# Tuning a helical minibinder against a bacterial response regulator

The target was a bacterial two-component transcriptional regulator of the winged helix family. Its site was a long, mostly helical surface mixing hydrophobic and charged side chains, and the binder had 92 residues, arranged mainly in two helices.

Target sequence: MVEVLIVEDDVDLRKILEFSLERAGYKTVQAGSAEAGLELVSDRTRLILLDVMLPGMSGYEFASVLREKGYKTPVIFLTARSSEEDLLSGFASGGDDYMGKPFSTAELLARIGAVLKRSTPGCSGSVSCGPLTIDLDMEKVFLDGAEVLFSRKEYEILTFLIQHQGTLFTRSQIIKALWLDAPYVIDRTVDVHIAHIRSKLDVHKGLLISRVGFGYGLKYEA

Starting binder: MSRRERRERERRRRILRRQLNAALRRYREAKAIYERYYERFEEVEDELERGPSEEKLREFRALEVNIEEQFERVERLQDEALVIADAFLQVL

The predicted pose of the binder on its target:
Amino acid sequence: MVEVLIVEDDVDLRKILEFSLERAGYKTVQAGSAEAGLELVSDRTRLILLDVMLPGMSGYEFASVLREKGYKTPVIFLTARSSEEDLLSGFASGGDDYMGKPFSTAELLARIGAVLKRSTPGCSGSVSCGPLTIDLDMEKVFLDGAEVLFSRKEYEILTFLIQHQGTLFTRSQIIKALWLDAPYVIDRTVDVHIAHIRSKLDVHKGLLISRVGFGYGLKYEA
Amino acid sequence: MSRRERRERERRRRILRRQLNAALRRYREAKAIYERYYERFEEVEDELERGPSEEKLREFRALEVNIEEQFERVERLQDEALVIADAFLQVL
């Protein structure tokens, strides 16, 4: 699961950020201050949501210390004003971004997706369908460059579909391909797995196309 | 911002906080049930892969039905929580 550190002093905002990220499949770690955030950041941290306006150590100071410690973790700065965006462009690395308040949960997730996509692995043995990448050698799945954990059967289904992207497979075809000698598997069994995969894809669930009478497939339309 | 505007903003925040807390609790409870069913579903699937069992097959079929019902409930509760969260973001 992709771990996101939230550095925000407003309890209500932290709660909304946590909900939005958790529904999208991210693990959250929360800090109510920049000082606490610096203690919680680690090599597991894939992205930081950072309020610029923090009591005590400011978001600017947090970002400076973060880079001094050698962390290259992407940061999304939460700003109240466009003039802060101009200042933040002077502090941001090439992988960082900013987002002005107020924002919607959809705008938040879109921005996170864009930032994470810039760090998507591009190694040999990988297959991609837009933001979804599967490293076939390591048997790891990435969304916007962030690893997402899937069960063995879910991985097998995803791998089958991504290797034939653009093609729809009926539930019977999926069963025949992935469940050899398994009389306990019926169409509903496939539907249960597909729904869980789709929930893990969350904002990218549109990659997983379903069409009555034709089945399931993966397709990216940029 | 006037003191009256700050008080009104704080009242709206209190109302939305209560609504969000209730919606999140219902969503998280439903999500936990769904994930527990799905985890058990995968365990039973592994067991059936290793060998037939009428008892395990009956459990598997019941889980499939329960999971489908819980998935729909989770989706509804998630949508409700999102509406409240977006409204709350506008007053923060």

All structures and binding effects here were computed, not measured. Each step made replacements in the binder and was compared with the parent sequence, the best design up to that point.

## Step 1

Tyr34→Lys, Arg61→Tyr and Ile67→Tyr were predicted to impair binding severely. In the parent sequence, Tyr34 on helix 1 lay against target His196. On helix 2, Arg61 hydrogen-bonded to the backbone of target Tyr184, and Ile67 touched target Val192. The variant could not be placed reliably, leaving the cause unclear, and was dropped.

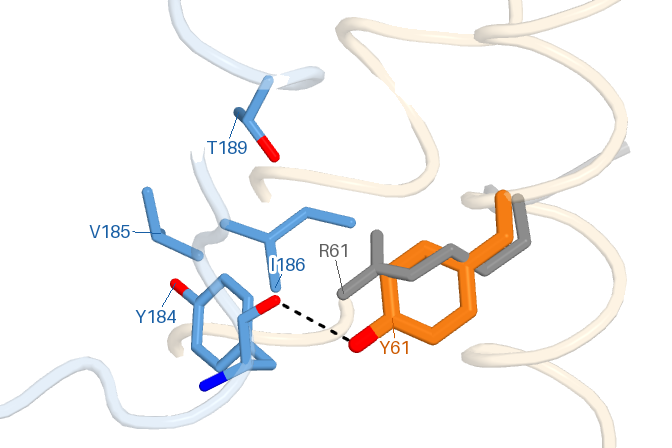
Arg61→Tyr near target Tyr184, Val185 and Ile186, with the old side chain gray, the new one orange and target residues blue. Here and below, any dashes link polar atoms that lie close in one sampled model; the text counts only contacts that most of the models share.

## Step 2

With Glu45→Met and Gln90→Trp, the binder was expected to bind less strongly, and neither was kept. Glu45, on helix 1, had hydrogen-bonded to target Trp179 and His193; methionine merely rested against them and Lys153. Trp90, late in helix 2, touched target Pro102 as glutamine had. The lost polar bonds were a plausible cause.

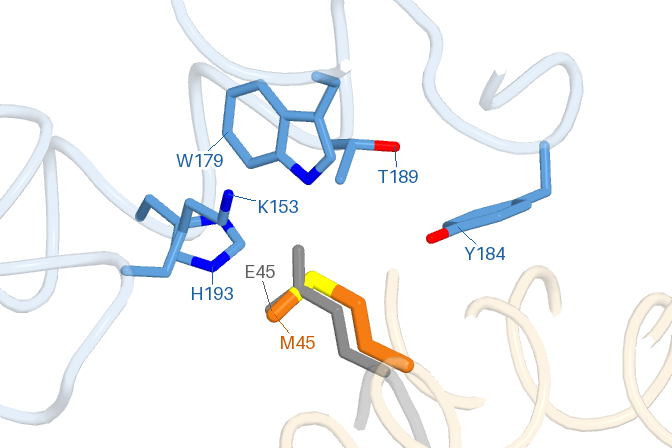
Glu45→Met beside target Lys153, Trp179 and His193.

## Step 3

The variant carrying Asn21→Val and Glu45→Asp, both on helix 1, had weaker predicted binding and was discarded. No dependable binding arrangement emerged. Valine could not reproduce asparagine's hydrogen bond to target Lys15, and aspartate may have been too short to reach target Trp179 and His193.

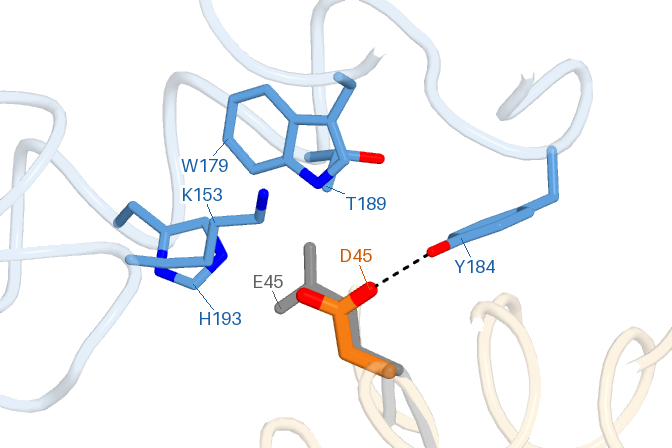
Glu45→Asp near target Trp179 and His193.

## Step 4

Asn21→Ala and Glu49→Asp made little difference to predicted binding, so the parent sequence stayed. Ala21 gave up the bond to target Lys15, while Asp49, late in helix 1, turned a glancing contact with target Tyr184 into packing and a hydrogen bond. Either both effects were small or they cancelled.

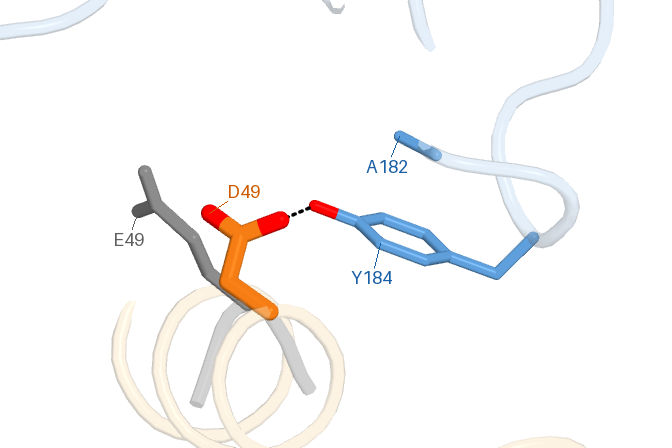
Glu49→Asp beside target Ala182 and Tyr184.

## Step 5

Given Glu49→Gln and Leu89→Ile, the binder was expected to bind about as strongly, and neither was adopted. Gln49 still only grazed target Tyr184. Near the end of helix 2, Ile89 kept target Ile16 and Phe103 but traded Ser104 and Thr105 for Pro102, suggesting some tolerance for a different hydrophobic shape.

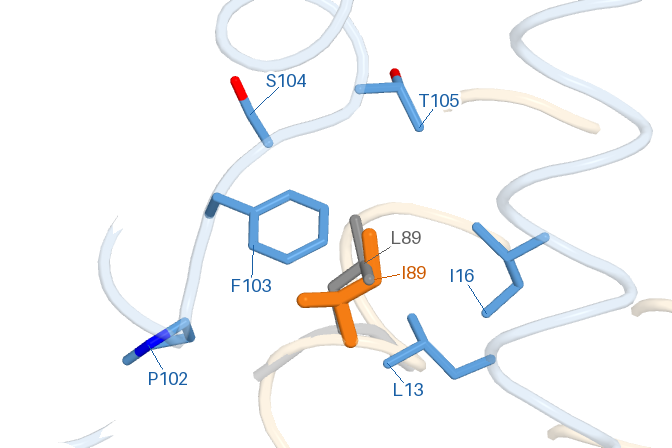
Leu89→Ile among target Ile16, Pro102, Phe103, Ser104 and Thr105.

## Step 6

The Leu48→Ile variant bound less strongly in the model and was set aside. Both side chains sat against target Tyr184 from late in helix 1, so the contacts did not explain the loss. Isoleucine's branch near the backbone may have suited the helix less well.

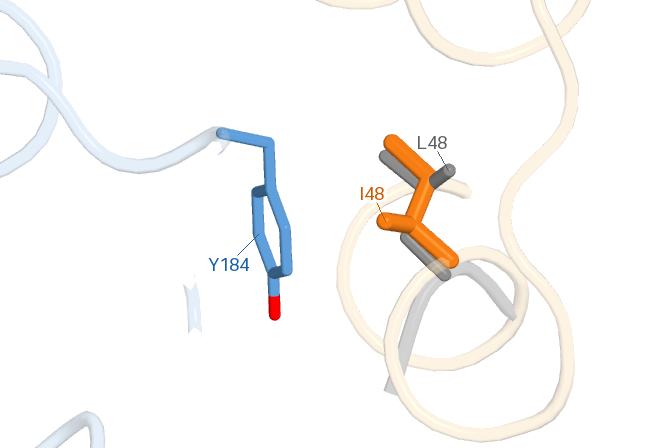
Leu48→Ile beside target Tyr184.

## Step 7

Glu49→Ala, Glu64→Lys and Asp86→Arg were predicted to weaken binding and were rejected. Ala49 made no lasting contact. On helix 2, Glu64 had nestled among target Arg188, Thr189 and Val192, hydrogen-bonding to Thr189; lysine lost all of this, perhaps repelled by the arginine. Further along, Arg86 only brushed target Thr105, whose backbone and side chain aspartate had bonded to.

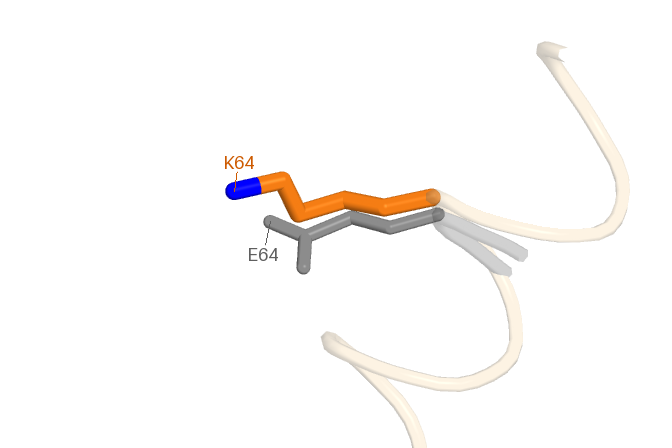
Glu64→Lys with the old binder laid onto the new pose, where no target residue is close enough to draw.

## Step 8

With Val65→Ile, Phe71→Tyr and Gln78→Lys, all on helix 2, the binder was expected to bind more strongly. This became the parent sequence.

Ile65 still skimmed target Arg188, and Tyr71 kept the contact with target Ala195. Lys78 stayed against target Arg23 and added a salt bridge to Asp202, despite the positive Arg23 and Lys205 nearby. Binder Glu49 and Glu75 also paired with target Arg152 and Lys205, respectively. The new charge pairs may have helped, though no replacement was tested alone.

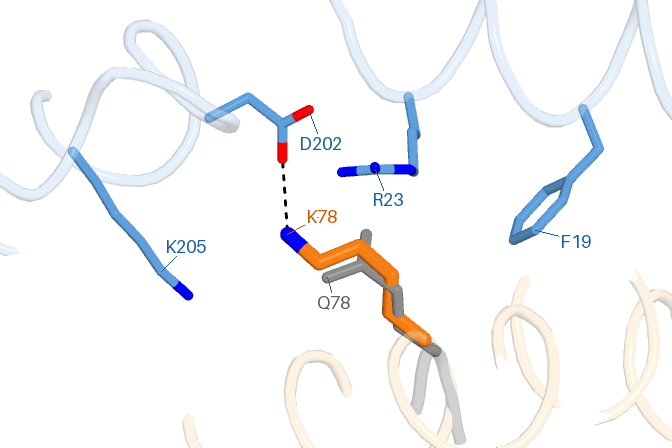
Gln78→Lys near target Arg23, Asp202 and Lys205.

## Step 9

The variant with Leu48→Val, Arg61→Ser and Leu89→Met had far weaker computed binding and was abandoned. Its position on the target was too uncertain to read contacts from. Shortening residues 48 and 61 may have loosened the hold on the target's Tyr184 loop, but methionine also replaced a leucine seated against target Ile16 and Phe103.

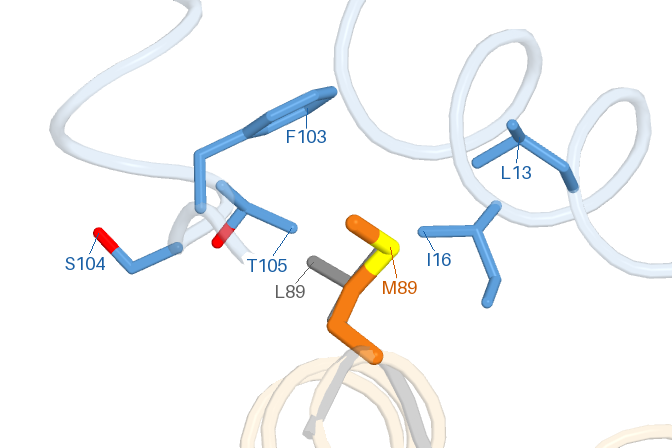
Leu89→Met near target Leu13, Ile16 and Phe103.

## Step 10

Glu64→Asp, Tyr71→His and Phe88→Met, all on helix 2, sharply reduced predicted binding and went no further. Asp64 formed a salt bridge with target Arg188 but lost Thr189 and Val192. His71 added hydrogen bonds to target Ser199 and the Ala195 backbone, while Met88 retained target Asp12 and Ile16. The new polar bonds apparently could not make up for the shorter reach at 64 or the loss of the larger rings.

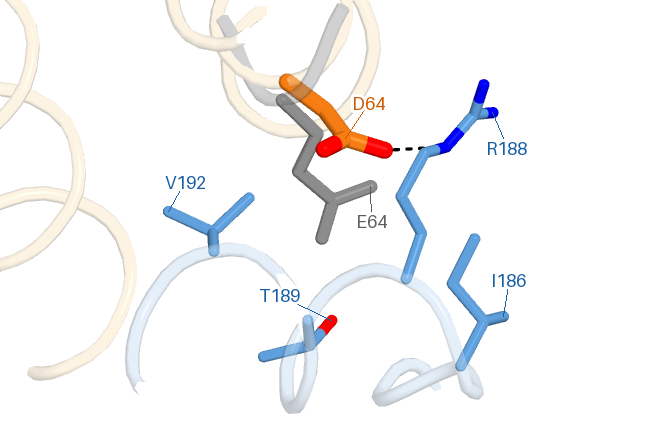
Glu64→Asp near target Arg188, Thr189 and Val192.

## Step 11

After Arg26→Ala and Leu82→Val, the binder was expected to bind more strongly, and both were carried forward. Position 26, on helix 1, had no stable target contact either way. On helix 2, Val82 kept target Phe19 and Arg23 but released Thr105, while binder Phe60 picked up target Tyr184. The smaller side chain may have let the binder settle, but the contacts offered no clear explanation.

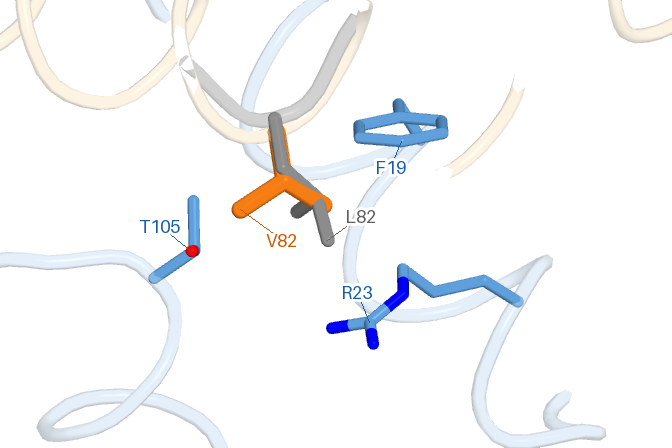
Leu82→Val near target Phe19, Arg23 and Thr105.

## Step 12

The variant combining Arg13→Ile, Tyr34→Phe and Asp86→Glu matched the parent sequence fairly closely in predicted binding and was not taken up. Early in helix 1, Ile13 forfeited arginine's salt bridges to target Asp10 and Asp12. Phe34 touched target Ser199 as well as His196, and Glu86 preserved the hydrogen bonds to target Thr105.

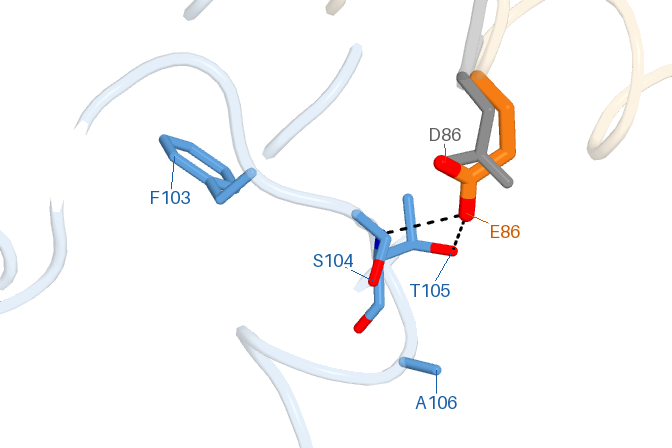
Asp86→Glu beside target Ser104 and Thr105.

## Step 13

Tyr34→Phe alone was predicted to improve binding and entered the parent sequence. Without its hydroxyl, the ring lay against both target His196 and Ser199, and binder Tyr71 also reached Ser199, suggesting a snugger fit. By inference, one or both companion replacements in step 12 had offset this gain, plausibly through Arg13's lost salt bridges.

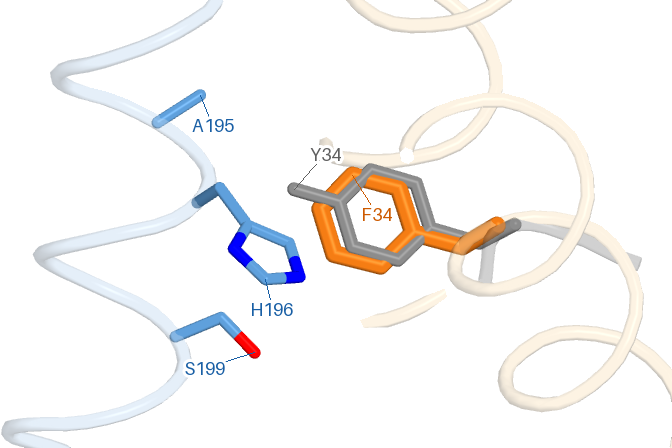
Tyr34→Phe beside target Ala195, His196 and Ser199.

## Step 14

With Tyr27→Leu, the binder was expected to bind much less strongly, so tyrosine stayed. Its ring on helix 1 had rested against target Phe19, which leucine scarcely reached. Neighboring binder Arg28 also lost its salt bridges to target Glu18 and Glu22, suggesting that the aromatic contact had steadied this whole stretch.

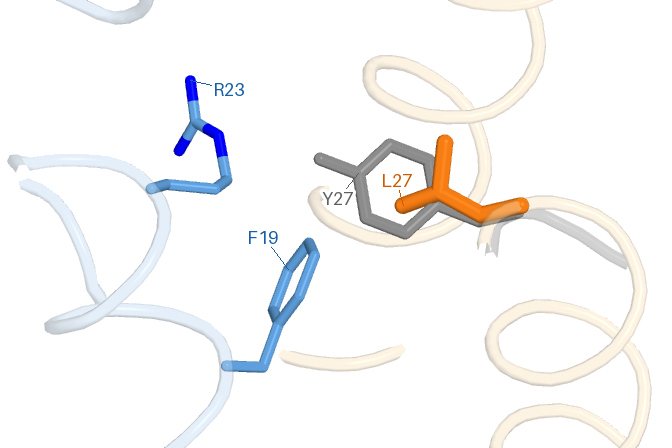
Tyr27→Leu near target Phe19 and Arg23.

## Step 15

The variant carrying Phe41→Leu, Glu49→Gln and Glu64→Gln had weaker modelled binding and was not retained. On helix 1, Leu41 hardly reached target Val192 and His193, where phenylalanine had packed. Gln49 hydrogen-bonded to target Tyr184, and Gln64 kept glutamate's contacts, adding a bond to the target's Thr189 backbone. Binder Tyr38 lost its bond to target Glu154. The missing ring was a likely cause, although losing the charge at 64 may also have mattered.

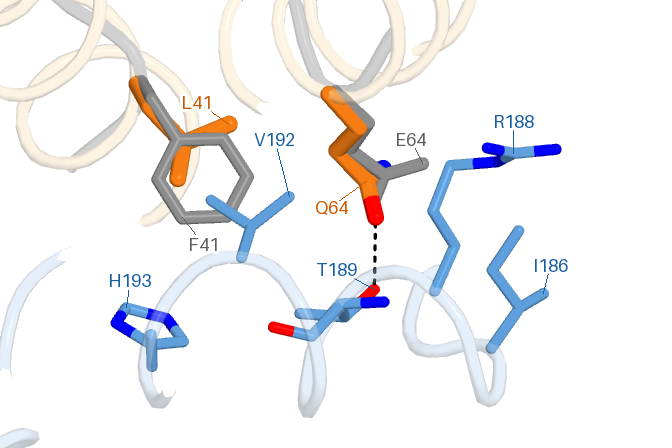
Glu64→Gln and Phe41→Leu near target Arg188, Thr189, Val192 and His193.

## What this target wants from a binder

The best design came from step 13 and carried Arg26→Ala, Tyr34→Phe, Val65→Ile, Phe71→Tyr, Gln78→Lys and Leu82→Val. It was predicted to bind far better than the starting binder, with a confidently modelled interface.

Final binder: MSRRERRERERRRRILRRQLNAALRAYREAKAIFERYYERFEEVEDELERGPSEEKLREFRALEINIEEQYERVERLKDEAVVIADAFLQVL

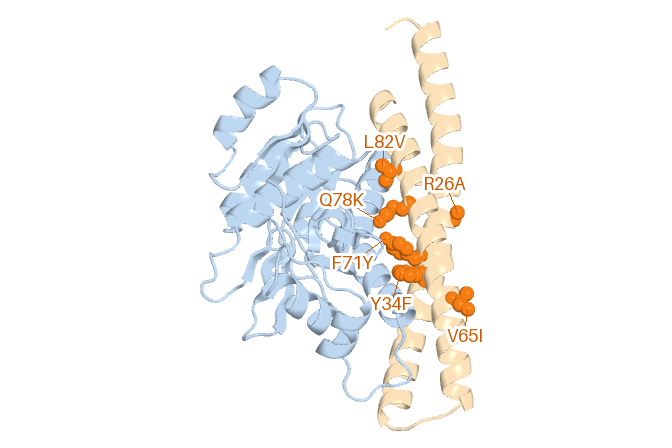
The final complex, with the target pale blue, the binder pale orange and side chains that differ from the start shown as orange spheres.

Single replacements gave the clearest lessons. The predictions favored binder Tyr27 against target Phe19, Phe34 against target His196 and Ser199, and Leu48 against target Tyr184.

Combined replacements gave more tentative support to an aromatic ring at binder position 41, Tyr71 with Lys78 near target Ala195 and Asp202, and a compact Val82. They also favored glutamate at 45 for target Trp179 and His193, glutamate at 64 for target Thr189, and an acid at 86 for target Thr105. Binder Arg13 facing the target's aspartates, Arg61 at its Tyr184 loop and leucine or isoleucine at 89 looked worth keeping. Binder Tyr38, never varied, also made broad contact around target His193.

The predictions argued against shrinking the interface rings, shortening the glutamates at 45 and 64, or introducing positive charges at 64 and 86. An extra hydrogen bond was not enough to favor a design that had lost packing elsewhere.